# Nanobody variants against polyhydroxyalkanoic acid synthase

Our target is a bacterial polyhydroxyalkanoic acid synthase.

Target sequence: MSNKITVTVPHNLGVETARKRLAERIEALQREYVDKVAQSEVIWSGDVATVRVAALGQTATAQMTVLPELVRIEVQLPWLLAKLSGALQGFISHNANDVLRIGAKKS

Starting nanobody: QVQLQESGGGLVQAGGSLRLSCAASGYPISIYDVGWYRQAPGKEREFVAAIYDDGSTGYADSVKGRFTISRDNAKNTVYLQMNSLKPEDTAVYYCAAIRYYGLRIINYWGQGTQVTVSS

Predicted structure:
């Protein structure tokens, strides 16, 4: 079942701050990859975002649930896109951890 | 760069069969995932079938059980056997050689071959 990805990122930002940072990062990624994400859709409903991206004539979907101390990202890949799962998991994990990381306090 | 040439299209009656070929030159076809796509007039190009470099295969729901993709590495060619053809299968069929570099997808397309299924 390599066509499903789950990424869970702990945080202590609270829902509103985490959601804002994630939304800003998603917008930045859409701008950076405009050629590839022109066939993408991001819809927020409360603290849940639904993302759709079309590639190779198929559609990948993701659901991002923002909770007080956790963000859960669940991706469903169609068969042809399942080869991307390892790279996609790394990409999602990197970006989510980057924006949800609280800056280290210098002592 | 790999170059691809499709062949084997034509006119066939509903219920008939055709075998499409996707001949590669420049590089071994075995290093690519290879997909067949089709495009009817006025419609978007749609996925039909693919074979991974490891030989595993996948199909669109609309063609499962009727179409079979295969590869002959010695002939550097990928085939699409199309059985039980329906008028809705009428389209230009394209093969694509696909490589993945992280999240980057590189496609090399053939020129296409016309398939026409009469009722």
């Amino acid at each position: 079942m390599s066509n499903k990805i789950t990424v869970t990122v702990p945080h202590n930002l609270g829902v509103e701050t985490a959601r804002k940072r994630l939304a800003e990062r998603i917008e930045a990624l859409q701008r950076e990859y405009v050629d590839k994400v022109a066939q993408s859709e991001v819809i927020w409903s409360g603290d849940v975002a639904t993302v759709r991206v079309a590639a190779l004539g198929q559609t990948a979907t993701a659901q991002m649930t923002v909770l007080p101390e956790l963000v859960r990202i669940e991706v469903q890949l169609p068969w042809l896109l399942a080869k991307l799962s390892g790279a996609l998991q790394g990409f999602i994990s990197h970006n989510a951890n980057d924006v949800l990381r609280i800056g280290a306090k210098k002592s | 760069q790999v170059q691809l040439q499709e062949s084997g299209g034509g006119l066939v009656q509903a219920g008939g069969s055709l075998r499409l070929s996707c001949a590669a030159s420049g590089y071994p076809i075995s290093i690519y995932d290879v997909g067949w796509y089709r495009q009817a007039p006025g419609k978007e190009r749609e996925f039909v079938a693919a074979i991974y470099d490891d030989g595993s295969t996948g199909y669109a729901d609309s063609v499962k059980g009727r179409f079979t993709i295969s590869r002959d590495n010695a002939k550097n060619t990928v085939y699409l056997q199309m059985n039980s053809l329906k008028p809705e299968d009428t389209a230009v069929y394209y093969c694509a050689a696909i490589r993945y570099y992280g999240l980057r997808i590189i496609n090399y397309w053939g020129q296409g071959t016309q398939v026409t299924v009469s009722s």

All structures and outcomes here are computed, not measured, so real binding may differ.

## I98→V

We begin in the nanobody's CDR3, numbering each chain sequentially. I98 rests against target L56, and valine shortens it by one carbon. Predicted affinity falls sharply. The mutant cannot be placed on the target with confidence, so we can only infer that the missing carbon matters for packing. The starting design remains our parent, the best so far.

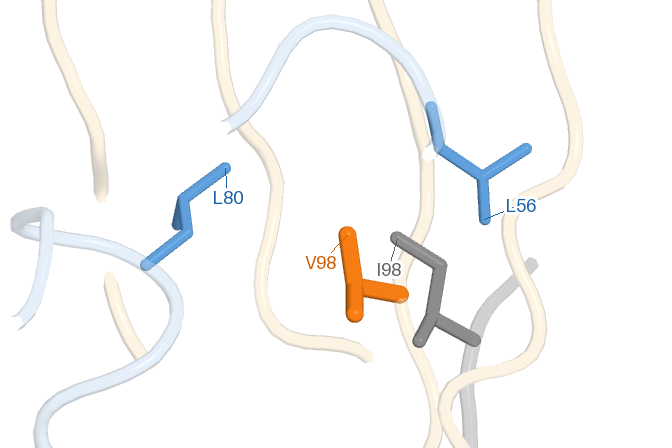
I98→V, with the old side chain in gray, the new one in orange, and target L56 and L80 in blue. Only one of the repeated predictions is pictured each time, with dashes for its possible hydrogen bonds; some don't hold up in repeat predictions, and the text doesn't count them.

## Y52→R

In CDR2, Y52 lies against target W79 and K83 and hydrogen-bonds to the W79 backbone. The swap to arginine is favored by the calculation. R52 keeps both interactions with W79 and trades K83 for target M1. Perhaps a flexible chain settles beside the tryptophan more easily than a rigid ring. This mutant becomes the parent.

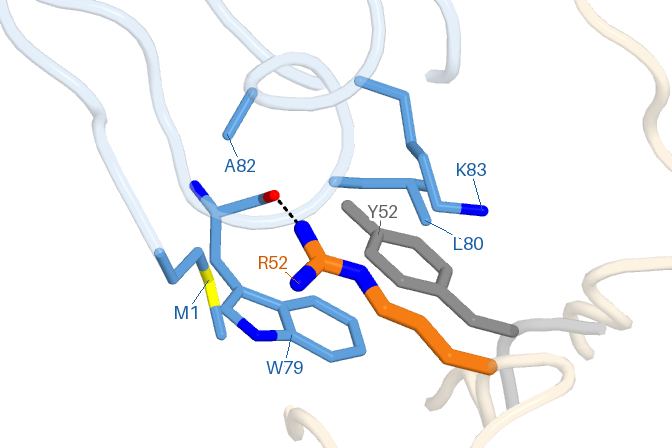
Y52→R beside target M1, W79 and K83.

## Y100→F

Y100, in CDR3, touches target L56, K83 and L84 and hydrogen-bonds to the backbone of L80. What happens when phenylalanine removes its hydroxyl? Computed binding goes up. The hydrogen bond is gone, but the ring keeps its packing partners. In such greasy surroundings, that bond may not repay the cost of stripping water from a hydroxyl. We carry F100 forward.

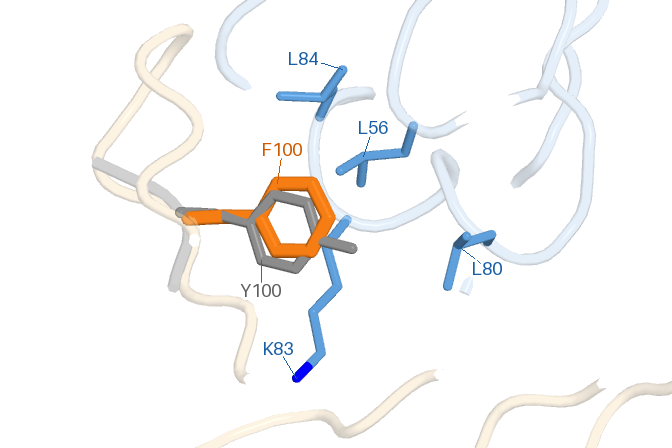
Y100→F among target L56, L80, K83 and L84.

## G58→N

The binder's G58, in CDR2, only grazes target W79, and asparagine gives it a side chain. Predicted affinity is about the same. N58 now leans on W79, and binder I98 picks up target L80, but added contacts need not mean added stability. We keep glycine.

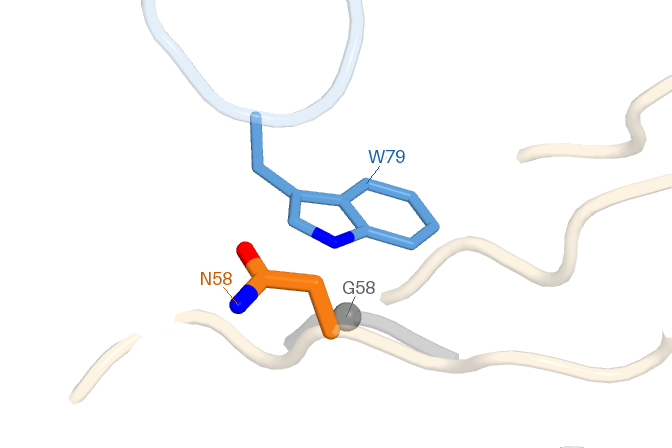
G58→N next to target W79.

## D53→N

D53 in CDR2 forms a salt bridge with target K83. Asparagine preserves its shape and removes its charge. Computed binding holds steady. N53 hydrogen-bonds to the same lysine, which suggests that a neutral polar partner is enough here. The parent keeps its aspartate.

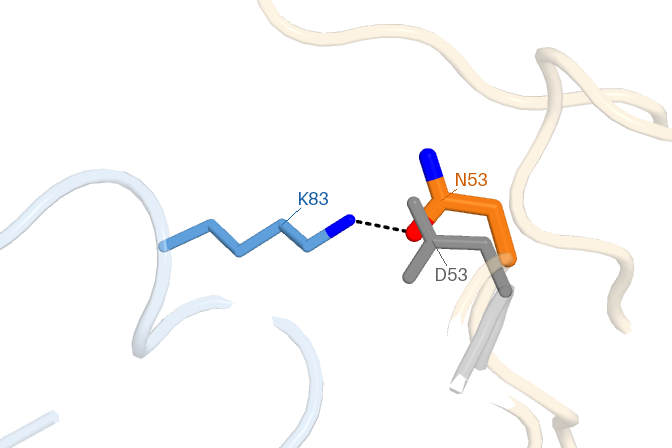
D53→N facing target K83.

## T57→Y

Next we put a large tyrosine in place of CDR2's T57, which just brushes target W79. The calculation has no real preference. Y57 makes the same glancing contact, so the ring apparently finds little to hold, and threonine stays.

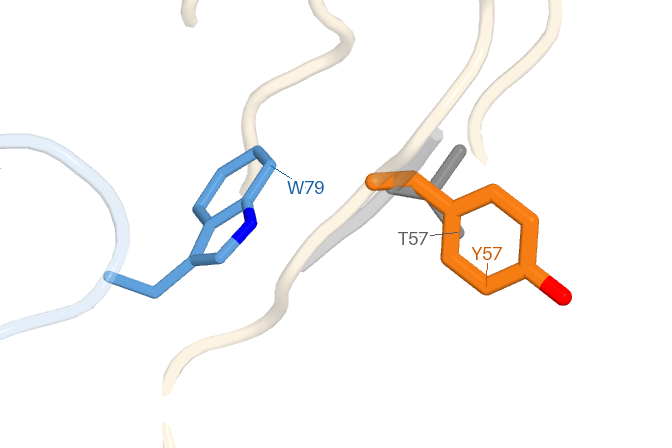
T57→Y near target W79.

## Y32→F/R52→L/N107→T

Here three swaps arrive together. Y32 in CDR1 has no lasting contact with the target, R52 lies on target W79 and hydrogen-bonds to its backbone, and N107 in CDR3 skims target L56. This mutant outperforms the parent in silico.

L52 stays on W79 without the hydrogen bond, F32 and T107 remain as peripheral as their predecessors, and binder F100 gains target L81. Leucine against tryptophan is a plausible hydrophobic match, but we cannot credit any one swap. All three pass into the new parent.

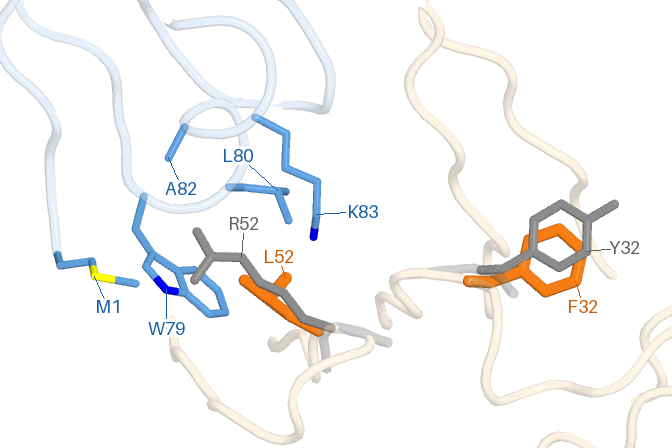
R52→L and Y32→F, with target W79, L80 and K83.

## S56→Y

The binder's S56, in CDR2, hardly reaches target W79. With tyrosine there, predicted affinity is essentially unchanged. Yet Y56 packs against target M1 and W79 and hydrogen-bonds to the M1 backbone, while binder F47 also gains W79. The contacts don't explain the flat result, and we leave the swap behind.

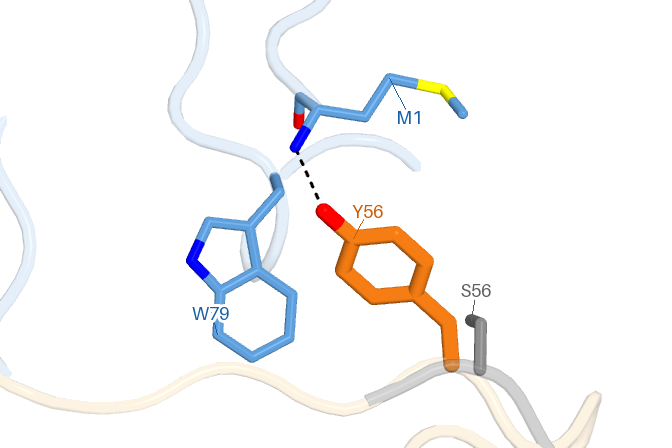
S56→Y alongside target M1 and W79.

## L103→Y

Back in CDR3, L103 nestles against A87, L88 and F91, a nonpolar patch of target helix. We try tyrosine, and predicted affinity is lower. Y103 keeps F91 and reaches target Y33, with both packing and a hydrogen bond, but it leaves A87 and L88. Binder F100 also loses target L81. The new contacts seem a poor trade for leucine's fit, so L103 stays.

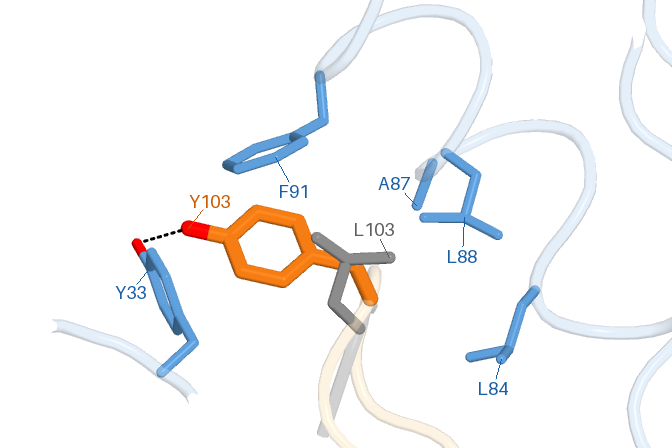
L103→Y with target Y33, A87, L88 and F91.

## L103→W

Suppose the same leucine, on target A87, L88 and F91, becomes tryptophan, with its broad hydrophobic face. The swap is disfavored by the calculation. Like tyrosine, W103 touches target Y33 and F91 and gives up A87 and L88. Both rings are probably too bulky to sit where leucine does, and the parent stands.

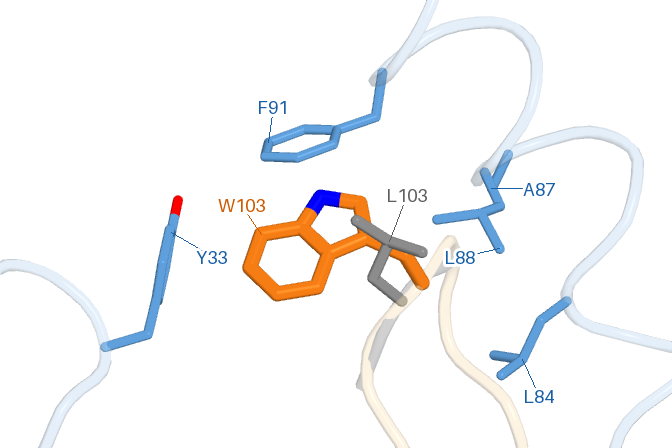
L103→W with target Y33, A87, L88 and F91.

## F100→L

The parent's F100 spans L56, on a target loop, and the helical residues L81, K83 and L84. Leucine is also hydrophobic, but smaller and branched. Computed binding goes down. L100 holds only K83 and L84, which suggests that it takes the ring's reach to join loop and helix. We retain phenylalanine.

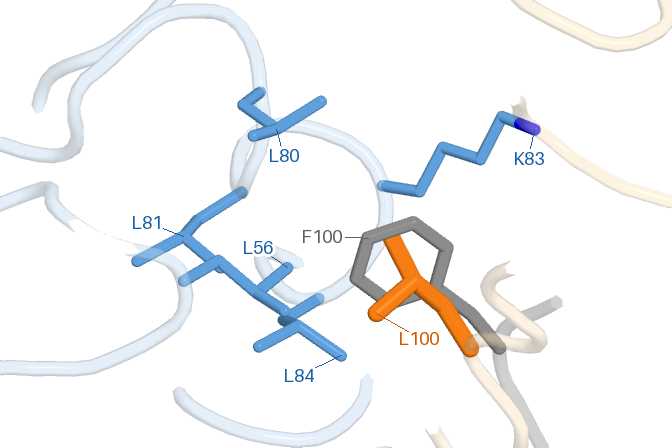
F100→L among target L56, L81, K83 and L84.

## I31→L/F100→Y/I105→V

This mutant changes I31 in CDR1, which has no steady target partner; F100, which touches target L56, L81, K83 and L84; and I105 in CDR3, which sits on target L56 and L84. It underperforms in silico.

Y100 recovers the hydrogen bond to the target's L80 backbone and drops L81. V105 keeps both partners with a smaller side chain, and L31 stays out of contact. The result agrees with the earlier preference for phenylalanine, though the other swaps may contribute. None is kept.

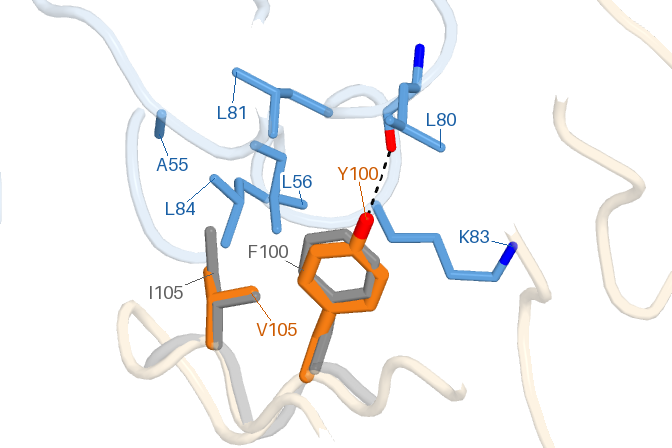
F100→Y and I105→V, with target L56, L80, L81 and L84.

## I98→L

We return to binder I98 and its contact with target L56. Leucine has the same atoms, with the branch moved outward. Predicted affinity falls. L98 still touches L56 and adds target L80, but binder F100 loses its hold on L56. Taken with valine, this suggests that both length and branching matter for packing around that target leucine. Isoleucine remains.

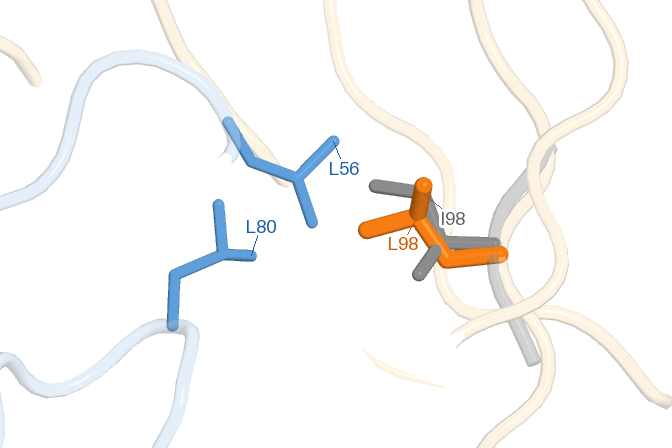
I98→L beside target L56 and L80.

## D53→W

Now tryptophan replaces the binder's D53, a salt-bridge partner of target K83. Predicted affinity is lower than the parent's. W53 merely lies against the lysine, and binder F100 loses target L81. Since neutral asparagine is tolerated, the likely trouble is bulk or the loss of any polar bond, more than charge alone. We keep D53.

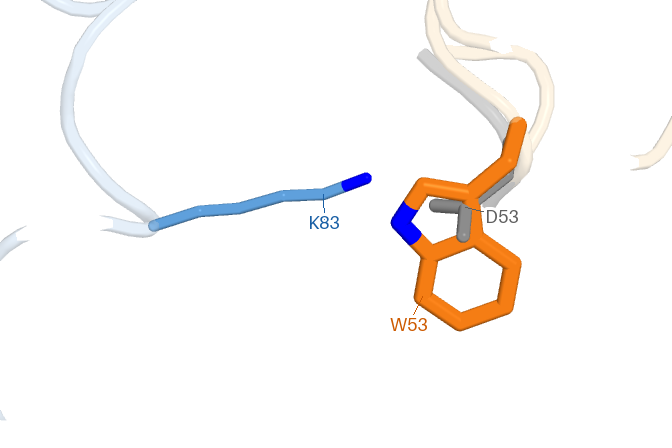
D53→W facing target K83.

## F100→S

What about a small, polar serine in place of the binder's F100, the ring on target L56, L81, K83 and L84? The calculation disfavors it. S100 makes only faint contact with K83 and L84, presumably leaving the hydrophobic surface between loop and helix uncovered. The parent is unchanged.

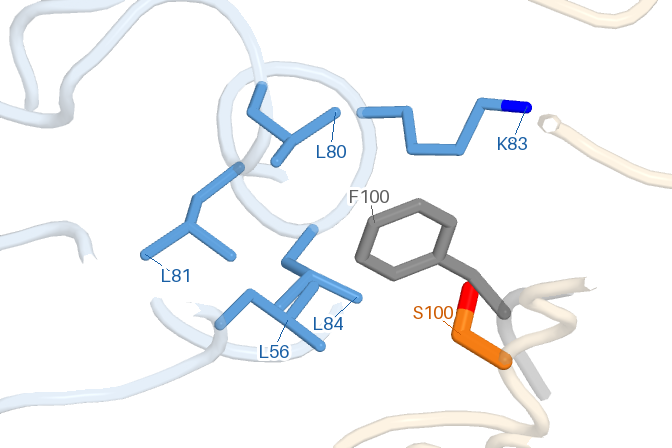
F100→S among target L56, L81, K83 and L84.

## D53→E

Glutamate lengthens binder D53 by one carbon and keeps the charge that pairs with target K83. Mutant and parent perform alike in silico. E53 still makes the salt bridge, probably because two flexible side chains can absorb the extra length. We stay with aspartate.

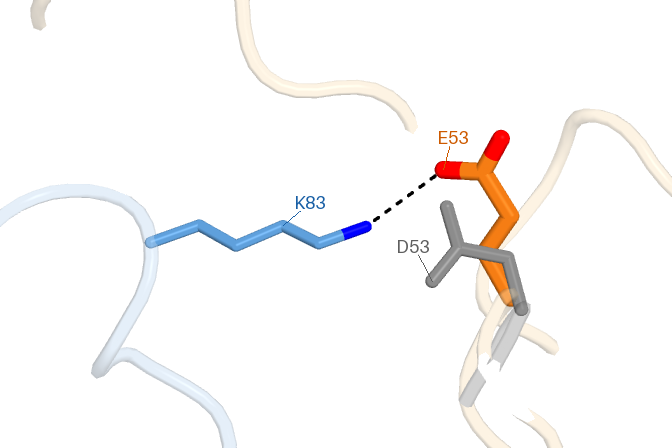
D53→E facing target K83.

## T57→A

Alanine trims the binder's T57, which sits at the fringe of target W79. Computed binding hardly moves. A57 is just as marginal a contact, so threonine's hydroxyl and methyl seem to contribute little. The swap is not carried forward.

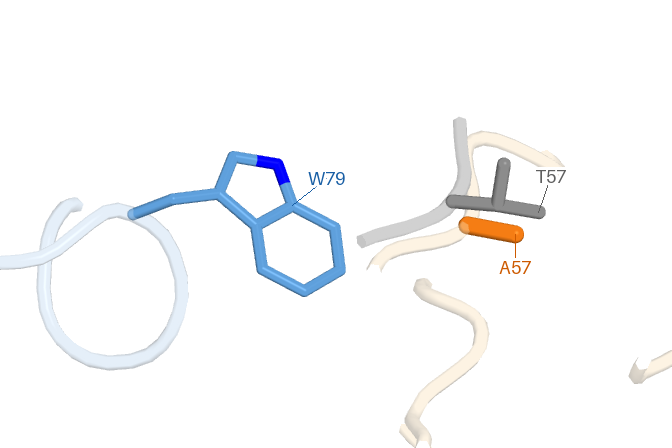
T57→A near target W79.

## T57→Y with L52 present

We try tyrosine at binder position 57 again, now in the parent carrying F32, L52 and T107, where threonine still only grazes target W79. Predicted affinity stays level. Y57 scarcely meets the tryptophan, suggesting that this position lies outside the working interface in either background. T57 remains.

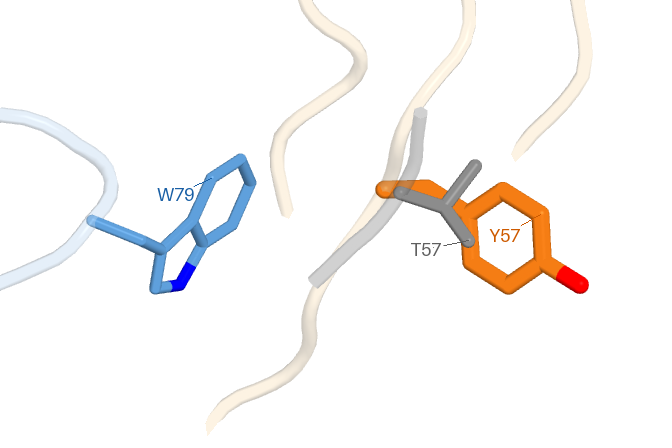
T57→Y shown with target W79.

## The overall best design

The best design carries Y32→F/Y52→L/Y100→F/N107→T relative to the start. Its predicted affinity is far higher, and its interface is modelled with confidence.

Final sequence: QVQLQESGGGLVQAGGSLRLSCAASGYPISIFDVGWYRQAPGKEREFVAAILDDGSTGYADSVKGRFTISRDNAKNTVYLQMNSLKPEDTAVYYCAAIRFYGLRIITYWGQGTQVTVSS

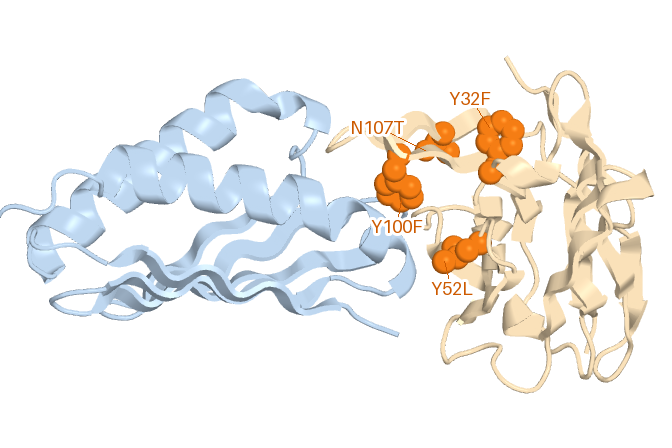
The whole final complex, with the target in pale blue, the binder in pale orange and the side chains that differ from the start as orange spheres.

## What this target wants from a binder

The predictions favor a closely fitted hydrophobic CDR3 covering the target's L56 loop and the helical surface beside it. At binder position 98 they prefer isoleucine, with leucine worse and valine far worse. Position 100 does best with phenylalanine, whose ring spans loop and helix without a hydroxyl. Position 103 suits leucine, on target A87, L88 and F91. Binder I105 adds packing on target L56 and L84, though it is never varied alone.

Around that core, target K83 pairs with binder D33 and D53, and position 53 accepts either acid or asparagine. Target W79 is covered by binder A50 and L52, although leucine's own share of the predicted gain is unresolved. From the framework, Y37 packs and hydrogen-bonds at target L56, and F47 meets target L80; neither is tested by a swap.

The calculations argue against shrinking the side chains at binder positions 98 and 100, and against large rings at 53 and 103. The swaps tried at binder positions 56, 57 and 58 make little difference, even when they add contacts. On this surface, the predictions reward a good nonpolar fit in the core more than extra hydrogen bonds or contacts at the rim.